The target is a SPOR domain-containing protein from Pseudomonas: MKGIIVMTCFAVALVGCSEEREVRNAVSEKLKDPGSATFQNEREVRKGLYCGEVNAKNSFGGYTGFQPYIVVNREERGLDAIVGDIEPWVVEGACQPDKLPKGVIAFMPIKPDAPDPSTSTPYWVTRVSVAGRSEWLLSNLEELHYPVFTEKSGDGVLRIFVGPWKKRESAEAQLAMLRVEMGVDGFVMMYKN

The starting design is a three-helix minibinder of 63 residues: MSSFTATDFAKLVFDADIDPAELIRLYRAFEKANDPDDPETQRQLRRMRNYFFSYLGLELEKQ

Co-folded model of the target and the binder:
């Protein structure tokens, strides 16, 4: 049974070592003296979000004490680390045991999950009420990276939409955020080209 | 930087190449440059924190 025990320990160690090593490597790349680094309180707060503390020598060869780090797994960039010099609100908000605060997600553009409306319809969207402010509103939505698209009626009236999404709930959530962040109103609808 | 707002911060949050540490530095620079007792300063700082965590939440949903 020695081979089974060794394989089990090796498999568990490989999985833990690989992920743990990748996180430690991302943190170490931000340090002046990576070889001196000591880690503590290492944890995965949720899938793809890692928190902990690191102590390493500075440029003068002295230890300054344990400092917090956060590592986030980003789809296009891989593991991105923030080490030391972190505002307390970052640790308090991101590194809580269960998950990020619920209200934080409510204030961002919701990525579309339905095809481009020029190629496939119908899907859920938020139609934004312009109230004579269409140029200002469109400019701000684009600058904030909302998934905005427009169409012009026969009389030149500009219609502004955000989306599209497969679920009505996504369009409702986006509308609620727009009301809070931009002080605009609108309604949810099925967009049909 | 007195004209820098949470809206400007949000535009950077959704830049694919943004370094998250740079976002924290910009937050801190805004905090240092503005009156902490001004309710508008506190409103802008709260919005910046919300945008930072909203971005993290989106990235983590891809896991």
């Amino acid at each position: 049974m020695k081979g089974i025990i060794v394989m089990t320990c090796f498999a568990v160690a490989l999985v833990g070592c690989s992920e743990e090593r990748e996180v430690r490597n991302a943190v170490s790349e931000k340090l002046k003296d990576p070889g001196s680094a000591t880690f503590q309180n290492e944890r995965e707060v949720r899938k793809g979000l890692y928190c902990g503390e690191v102590n390493a020598k500075n440029s003068f060869g002295g230890y300054t004490g344990f400092q917090p780090y956060i590592v986030v797994n980003r789809e296009e960039r891989g593991l991105d680390a923030i080490v030391g010099d972190i505002e307390p609100w970052v640790v308090e908000g991101a590194c809580q045991p269960d998950k990020l605060p619920k209200g934080v997600i409510a204030f961002m553009p919701i990525k579309p999950d339905a095809p481009d409306p020029s190629t496939s319809t119908p899907y859920w969207v938020t139609r934004v009420s312009v109230a004579g402010r269409s140029e200002w509103l469109l400019s701000n939505l684009e600058e904030l990276h909302y998934p905005v698209f427009t169409e012009k009626s026969g009389d030149g009236v500009l219609r502004i939409f955000v989306g599209p999404w497969k679920k009505r709930e996504s369009a409702e959530a986006q509308l609620a955020m727009l009301r809070v962040e931009m002080g605009v109103d609108g309604f949810v609808m099925m967009y049909k080209n | 930087m007195s004209s820098f707002t949470a809206t400007d911060f949000a535009k950077l949050v959704f830049d694919a190449d943004i370094d998250p540490a740079e976002l924290i530095r910009l937050y801190r620079a805004f905090e240092k440059a503005n009156d902490p007792d001004d309710p508008e300063t506190q409103r802008q700082l709260r919005r910046m924190r919300n945008y930072f965590f909203s971005y993290l939440g989106l990235e983590l949903e891809k896991q």

The site centres on a hydrophobic stretch of the target that includes Val72, Ile82, Trp89, Val90 and Val104, bordered by Arg74 and the acidic Asp80, Asp85 and Glu87. The binder's second and third helices cover it, while the first reaches target Glu143 and Leu144. However plausible they look, all structures and binding effects described here are computed predictions, not measurements.

## Mutant 1: positions 28 and 58

This mutant combines p.Arg28Lys and p.Leu58Phe. In helix 2, binder Arg28 forms salt bridges with target Asp85 and Glu87; in helix 3, binder Leu58 rests against target Met108.

Set against the starting design, the mutant is predicted to bind about the same. Lys28 keeps the Asp85 bridge and Phe58 still meets Met108, so the chemistry seems largely preserved. Neither substitution is kept.

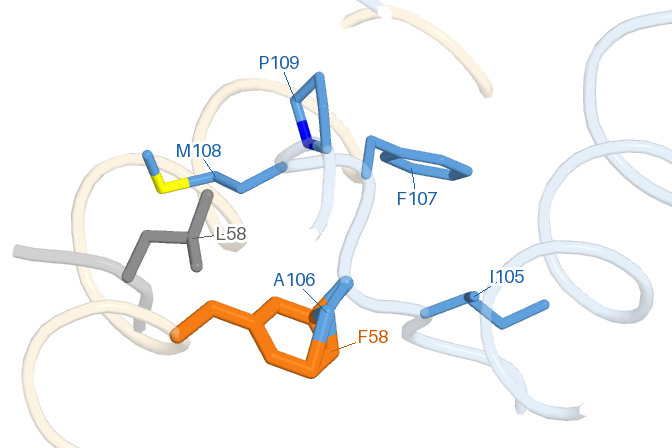
Close-up of p.Leu58Phe near target Phe107, Met108 and Pro109, with the old side chain gray, the new one orange and target residues blue. These views use one predicted model apiece and draw its polar contacts as dashes; a bond that most other predictions lack is treated as absent in the text.

## Mutant 2: positions 17 and 55

Next come p.Asp17Tyr and p.Tyr55Phe. Asp17, in the binder's first loop, grazes target Arg77, while Tyr55 in helix 3 lies against target Arg74 and hydrogen-bonds to it.

I'd call this pair a heavy loser for predicted binding, and it is dropped. The mutant cannot be placed reliably on the target, so no contacts explain the result. Removing an acid near target arginines may contribute.

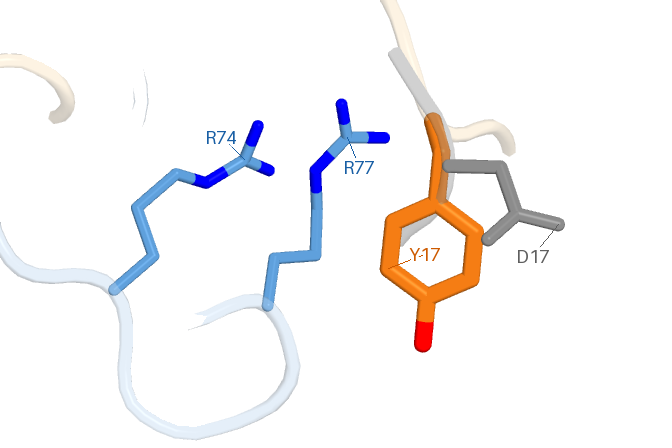
The p.Asp17Tyr substitution, laid onto the earlier pose, with target Arg74 and Arg77.

## Mutant 3: position 19

The substitution p.Asp19Glu lengthens a loop residue that only brushes target Arg77.

If it is made, the binder is expected to bind about equally well. Glu19 forms a salt bridge with target Lys30, but exposed charge pairs often add little, which may be the case here. Asp19 stays.

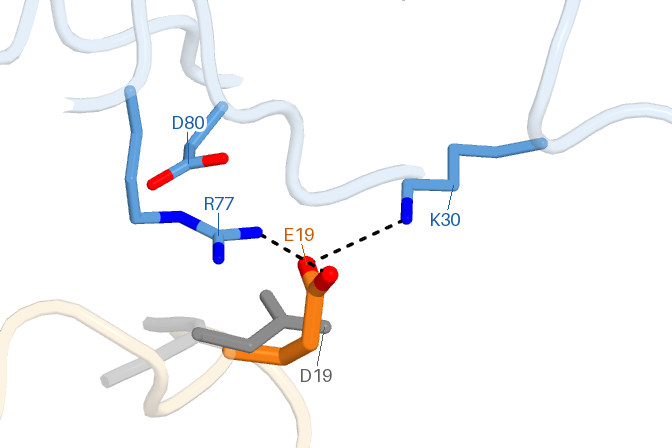
The p.Asp19Glu substitution with target Lys30, Arg77 and Asp80.

## Mutant 4: positions 18, 47 and 60

Here p.Ile18Tyr joins p.Arg47Lys and p.Leu60Asp. The loop backbone at Ile18 hydrogen-bonds to target Arg74. In helix 3, Arg47 pairs with target Glu181, and Leu60 covers target Arg46, Gly48 and Leu49.

The trio has essentially no effect on modelled binding and is set aside. Tyr18 and Lys47 make only glancing contact, and Asp60 makes none that lasts. The original contacts may matter little in this pose.

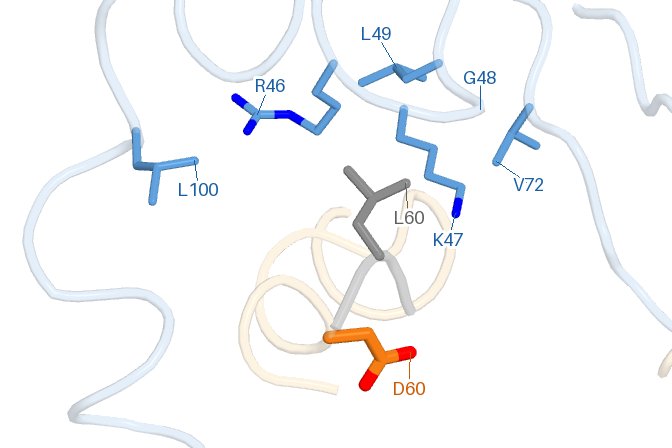
The p.Leu60Asp substitution near target Arg46, Gly48 and Leu49.

## Mutant 5: positions 16 and 55

This mutant carries p.Ala16Glu and p.Tyr55Trp. Loop residue Ala16 scarcely reaches target Arg74 and Arg77, whereas binder Tyr55 both touches and hydrogen-bonds to Arg74.

Compared with the starting design, the mutant is predicted to bind far tighter, and it becomes the best design so far. Trp55 lies against Arg74 without the hydrogen bond, Glu16 makes a backbone hydrogen bond to that arginine, and binder Asp17 gains a salt bridge to Arg77. A broad ring and an acidic loop plausibly suit this basic patch, though their contributions cannot be separated.

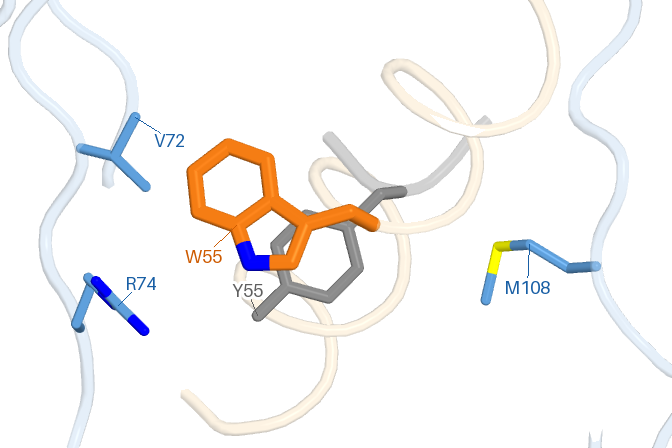
The p.Tyr55Trp substitution with target Val72, Arg74 and Met108.

## Mutant 6: position 53

In helix 3, p.Phe53Ile replaces a ring that sits against target Trp89, Gly93 and Ala94.

I'd call it a loser for computed binding, so Phe53 stays. Ile53 still meets Trp89 and Gly93 but misses Ala94. The shorter, branched side chain probably covers this target helix less fully.

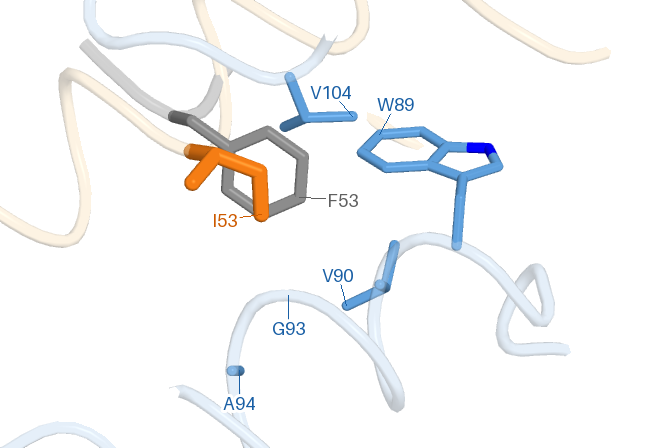
The p.Phe53Ile substitution near target Trp89, Gly93 and Ala94.

## Mutant 7: position 20

At the start of helix 2, p.Pro20Met changes a residue that touches target Asp80 and Ile82.

With this substitution, the binder is expected to bind better, and Met20 is carried forward. It keeps both contacts, adds target Ile70, Val72 and Ala81, and makes a backbone hydrogen bond to Asp80. Methionine offers a long, flexible side chain and the backbone NH that proline lacks, which apparently outweigh a few contacts lost elsewhere.

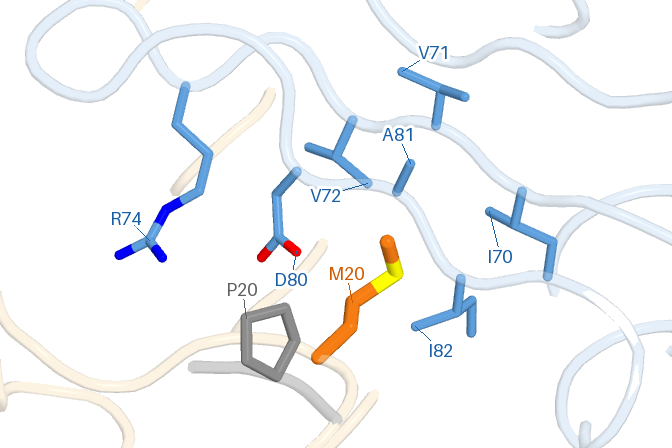
The p.Pro20Met substitution with target Ile70, Val72, Asp80, Ala81 and Ile82.

## Mutant 8: positions 7, 20 and 60

The substitutions are p.Thr7Phe, p.Met20Pro and p.Leu60Glu. Thr7 in helix 1 skims target Asn140 and Met182, Met20 spans the target strands carrying Val72 and Ile82, and Leu60 covers target Arg46, Gly48 and Leu49.

Together they greatly weaken predicted binding and are discarded. No dependable pose emerges to show why. Giving up Met20 probably costs something, but earlier designs dock with proline there, so the other changes likely contribute.

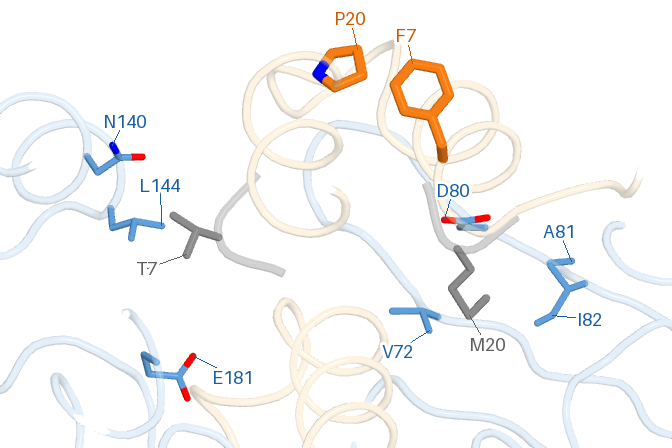
The p.Met20Pro and p.Thr7Phe substitutions, laid onto the earlier pose, with target Asp80, Ile82, Asn140 and Leu144.

## Mutant 9: positions 11 and 47

This mutant pairs p.Lys11Arg with p.Arg47Phe. Lys11 in helix 1 forms a salt bridge with target Glu143, and Arg47 now hydrogen-bonds to the backbone of target Val180 and Glu181.

The mutant and the best design so far are modelled to bind about the same, so nothing is kept. Arg11 preserves the bridge, and Phe47 touches Glu181 without the hydrogen bonds. Gains and losses elsewhere may cancel.

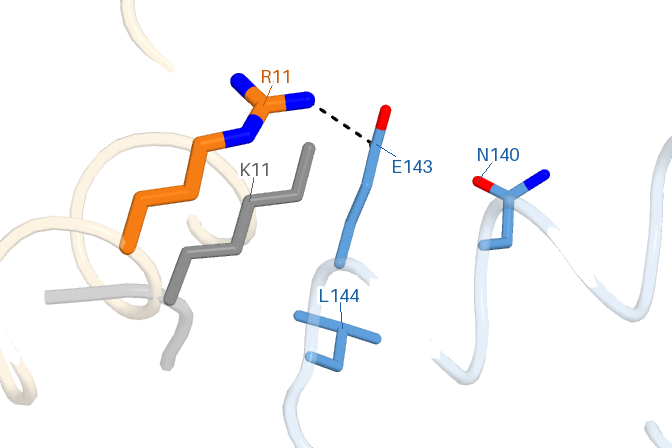
The p.Lys11Arg substitution with target Asn140, Glu143 and Leu144.

## Mutant 10: positions 44, 50 and 54

Helix 3 receives p.Gln44Glu, p.Asn50Phe and p.Ser54Val. Gln44 has no stable partner, Asn50 touches target Phe107, and Ser54 meets target Met108 and hydrogen-bonds to the backbone of target Val104.

I'd call this set a winner for predicted binding, and all three are carried forward. The pose shifts: Phe50 nestles among target Val104, Phe107, Pro147 and Trp165, Val54 also meets Trp165, and Glu44 just grazes target Phe149. Helix 1 picks up target Tyr123 and Pro164. Matching a hydrophobic patch with nonpolar side chains is the likely benefit, although no substitution is tested alone.

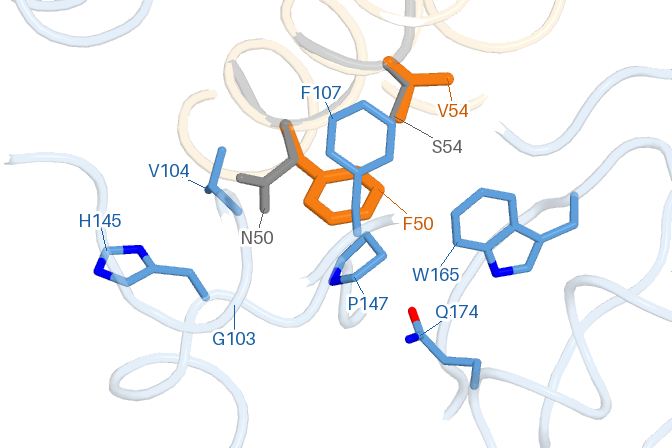
The p.Asn50Phe and p.Ser54Val substitutions, with the old binder laid onto the new pose, near target Val104, Phe107, Pro147 and Trp165.

## Mutant 11: positions 27 and 31

Helix 2 receives p.Tyr27Trp and p.Glu31Val. Tyr27 leans on target Trp89, and Glu31 sits near the like charge of target Glu87.

If both are made, the binder is expected to bind about equally well, so neither is adopted. Trp27 touches Glu87 as well as Trp89, and Val31 removes the charge clash, but binder Arg28 loses its bridge to target Asp85. These effects may offset one another.

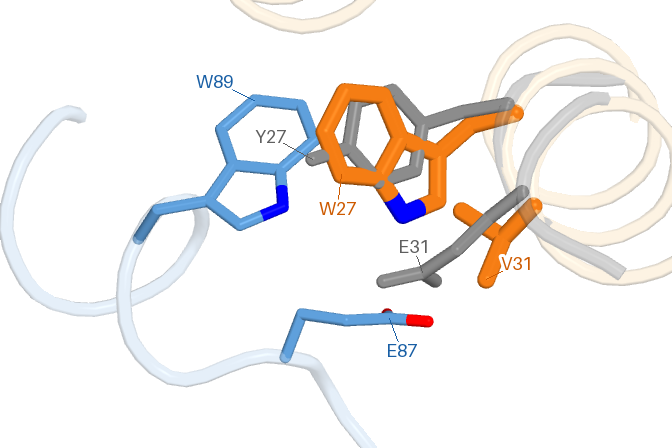
The p.Tyr27Trp and p.Glu31Val substitutions with target Glu87 and Trp89.

## Mutant 12: positions 20, 47 and 53

This mutant combines p.Met20Leu, p.Arg47Gln and p.Phe53Tyr. Met20 spans the target strands, Arg47 now lies along target Pro147, Val148 and Phe149, and Phe53 fits among target Trp89, Gly93, Ala94, Leu100 and Val104.

The combination sharply weakens computed binding and is dropped. Leu20 retains only target Ile82 and the backbone bond to target Asp80, Gln47 loses steady contact, and Tyr53 gives up Ala94 while hydrogen-bonding to the Trp89 backbone. Poorer packing at several positions probably adds up.

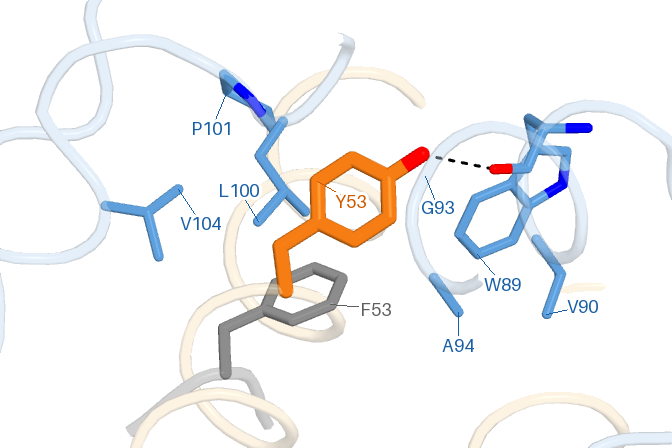
The p.Phe53Tyr substitution near target Trp89, Gly93, Ala94, Leu100 and Val104.

## Mutant 13: positions 14, 54 and 59

The substitutions are p.Phe14Met, p.Val54Ile and p.Glu59Lys. Phe14 in helix 1 contacts target Tyr123, Trp165 and Lys166. In helix 3, Val54 touches the same tryptophan and Glu59 forms a salt bridge with target Arg74.

Against the best design so far, the mutant is predicted to bind more weakly, and it is not kept. The pose shifts, Met14 disengages, and Ile54 and Lys59 only skim the target. Lost packing around Trp165 and a positive charge near Arg74 could both contribute.

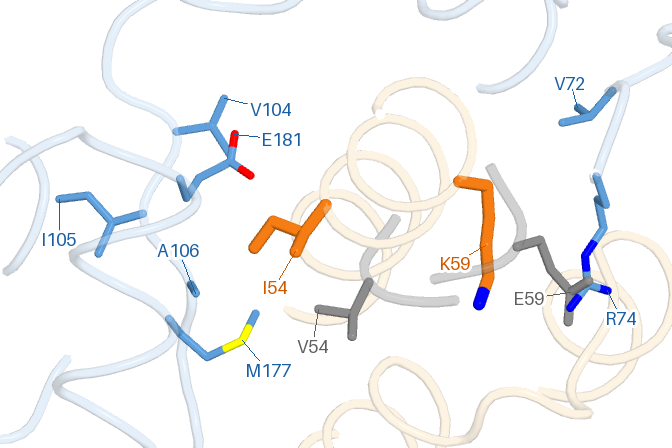
The p.Val54Ile and p.Glu59Lys substitutions with target Val72, Arg74, Val104 and Met177.

## Mutant 14: positions 17, 20 and 53

Here p.Asp17Glu accompanies p.Met20Ile and p.Phe53Thr. Asp17 pairs with target Arg74 and Arg77, Met20 reaches from target Ile70 across to Ile82, and Phe53 occupies the patch beside target Trp89.

I'd call this set a heavy loser for modelled binding, and it is discarded. In a shifted pose, Glu17 has a backbone hydrogen bond to Arg77 but no salt bridges, Ile20 keeps only target Val72 and Asp80, and Thr53 touches just target Pro101. The shorter side chains at 20 and 53 probably leave hydrophobic surface uncovered.

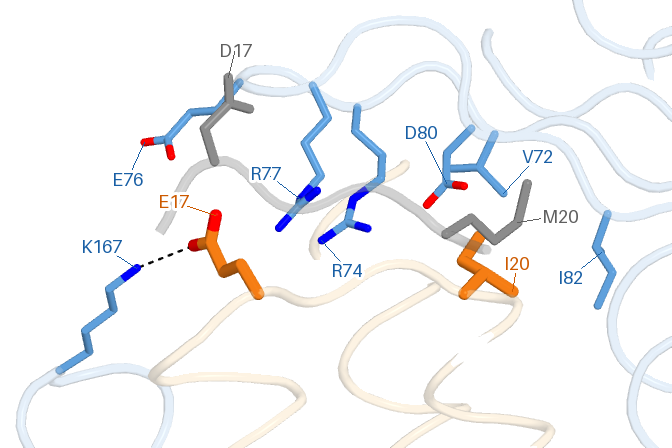
The p.Met20Ile and p.Asp17Glu substitutions with target Val72, Arg74, Arg77 and Asp80.

## Mutant 15: positions 53 and 54

Two neighbours change in p.Phe53Tyr and p.Val54Ala. Phe53 sits in the patch around target Gly93 and Ala94, and Val54 rests on target Trp165.

With both in place, the binder is expected to bind worse, so neither is kept. Tyr53 again hydrogen-bonds to the backbone of target Trp89 and misses Ala94, while Ala54 meets target Met108. The pose shifts and helix 1 loses contacts with target Pro164 and Tyr123, suggesting that the new bond cannot repay the disturbed packing.

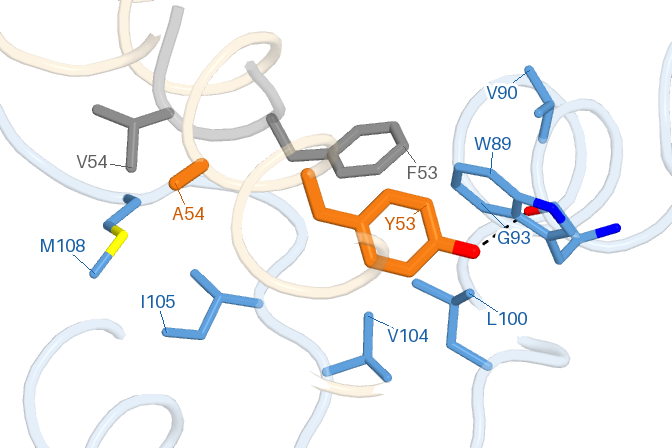
The p.Phe53Tyr and p.Val54Ala substitutions with target Trp89, Gly93, Val104 and Met108.

## Mutant 16: positions 18, 19 and 28

This mutant carries p.Ile18Pro, p.Asp19Glu and p.Arg28Lys. The Ile18 backbone hydrogen-bonds to target Arg74, Asp19 lies near the like charge of target Asp80, and Arg28 bridges target Asp85 and Glu87.

The trio severely weakens predicted binding and is dropped. The binder adopts a different pose in which none of the new residues holds a contact. Glu19 and Lys28 are each tolerated in the starting design, so suspicion falls on proline distorting the loop, though this is not isolated.

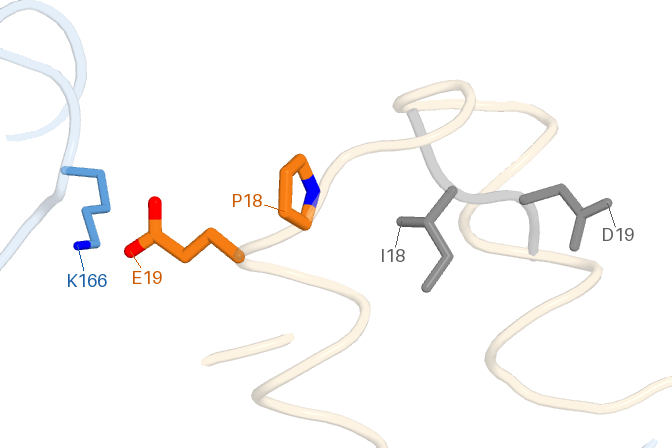
The p.Asp19Glu and p.Ile18Pro substitutions, with the old binder laid onto the new pose, and target Lys166.

## Mutant 17: position 49

In helix 3, p.Arg49Gly removes a side chain that lies against target Trp89.

Compared with the best design so far, the mutant is predicted to bind far more weakly, so Arg49 stays. Gly49 hardly reaches Trp89, and although binder Tyr27 gains a hydrogen bond to that tryptophan, helix 1 loses contacts with target Pro164 and Tyr123. Glycine probably both removes packing and loosens the helix.

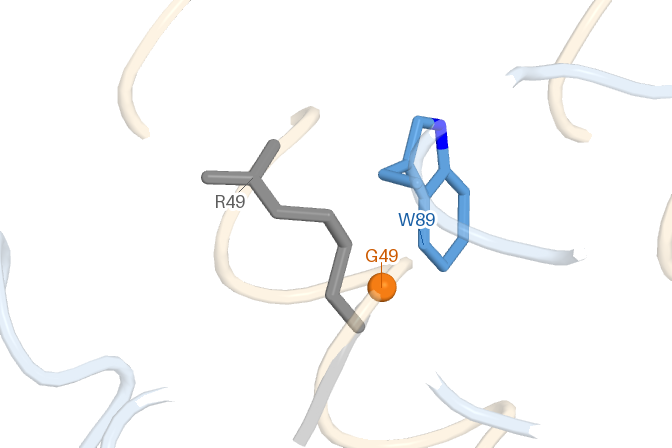
The p.Arg49Gly substitution with target Trp89.

## What the target favors

The best design overall is mutant 10: MSSFTATDFAKLVFDEDIDMAELIRLYRAFEKANDPDDPETQRELRRMRFYFFVWLGLELEKQ

It carries p.Ala16Glu, p.Pro20Met, p.Gln44Glu, p.Asn50Phe, p.Ser54Val and p.Tyr55Trp. It is predicted to bind far better than the starting design, with a confidently modelled interface.

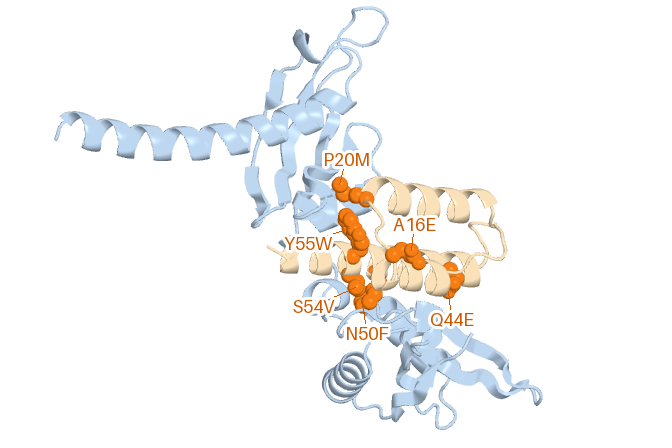
The whole final complex, with the target pale blue, the binder pale orange and side chains that differ from the start as orange spheres.

The predictions favor a broad hydrophobic face on the binder. Single substitutions give the clearest evidence: a long, flexible methionine at 20 for the target strands, phenylalanine at 53 for the patch around target Ala94, and arginine rather than glycine at 49, against target Trp89. Grouped substitutions support an aromatic ring at 50 and valine at 54 beside target Trp165, which binder Phe14 also contacts.

Around that face, the predictions favor tryptophan at 55 against target Arg74, with acidic binder residues at 16, 17 and 59 near the target's Arg74 and Arg77 patch, although each is tested only in combination. A positive side chain at 28 complements target Asp85 and Glu87.

They disfavor isoleucine at 53, proline at 20 and glycine at 49. Less certainly, because other changes accompany them, they also disfavor branched residues at 20, tyrosine or threonine at 53, proline at 18 and lysine at 59. An extra salt bridge or hydrogen bond does not by itself promise better predicted binding, particularly when it comes at the expense of packing.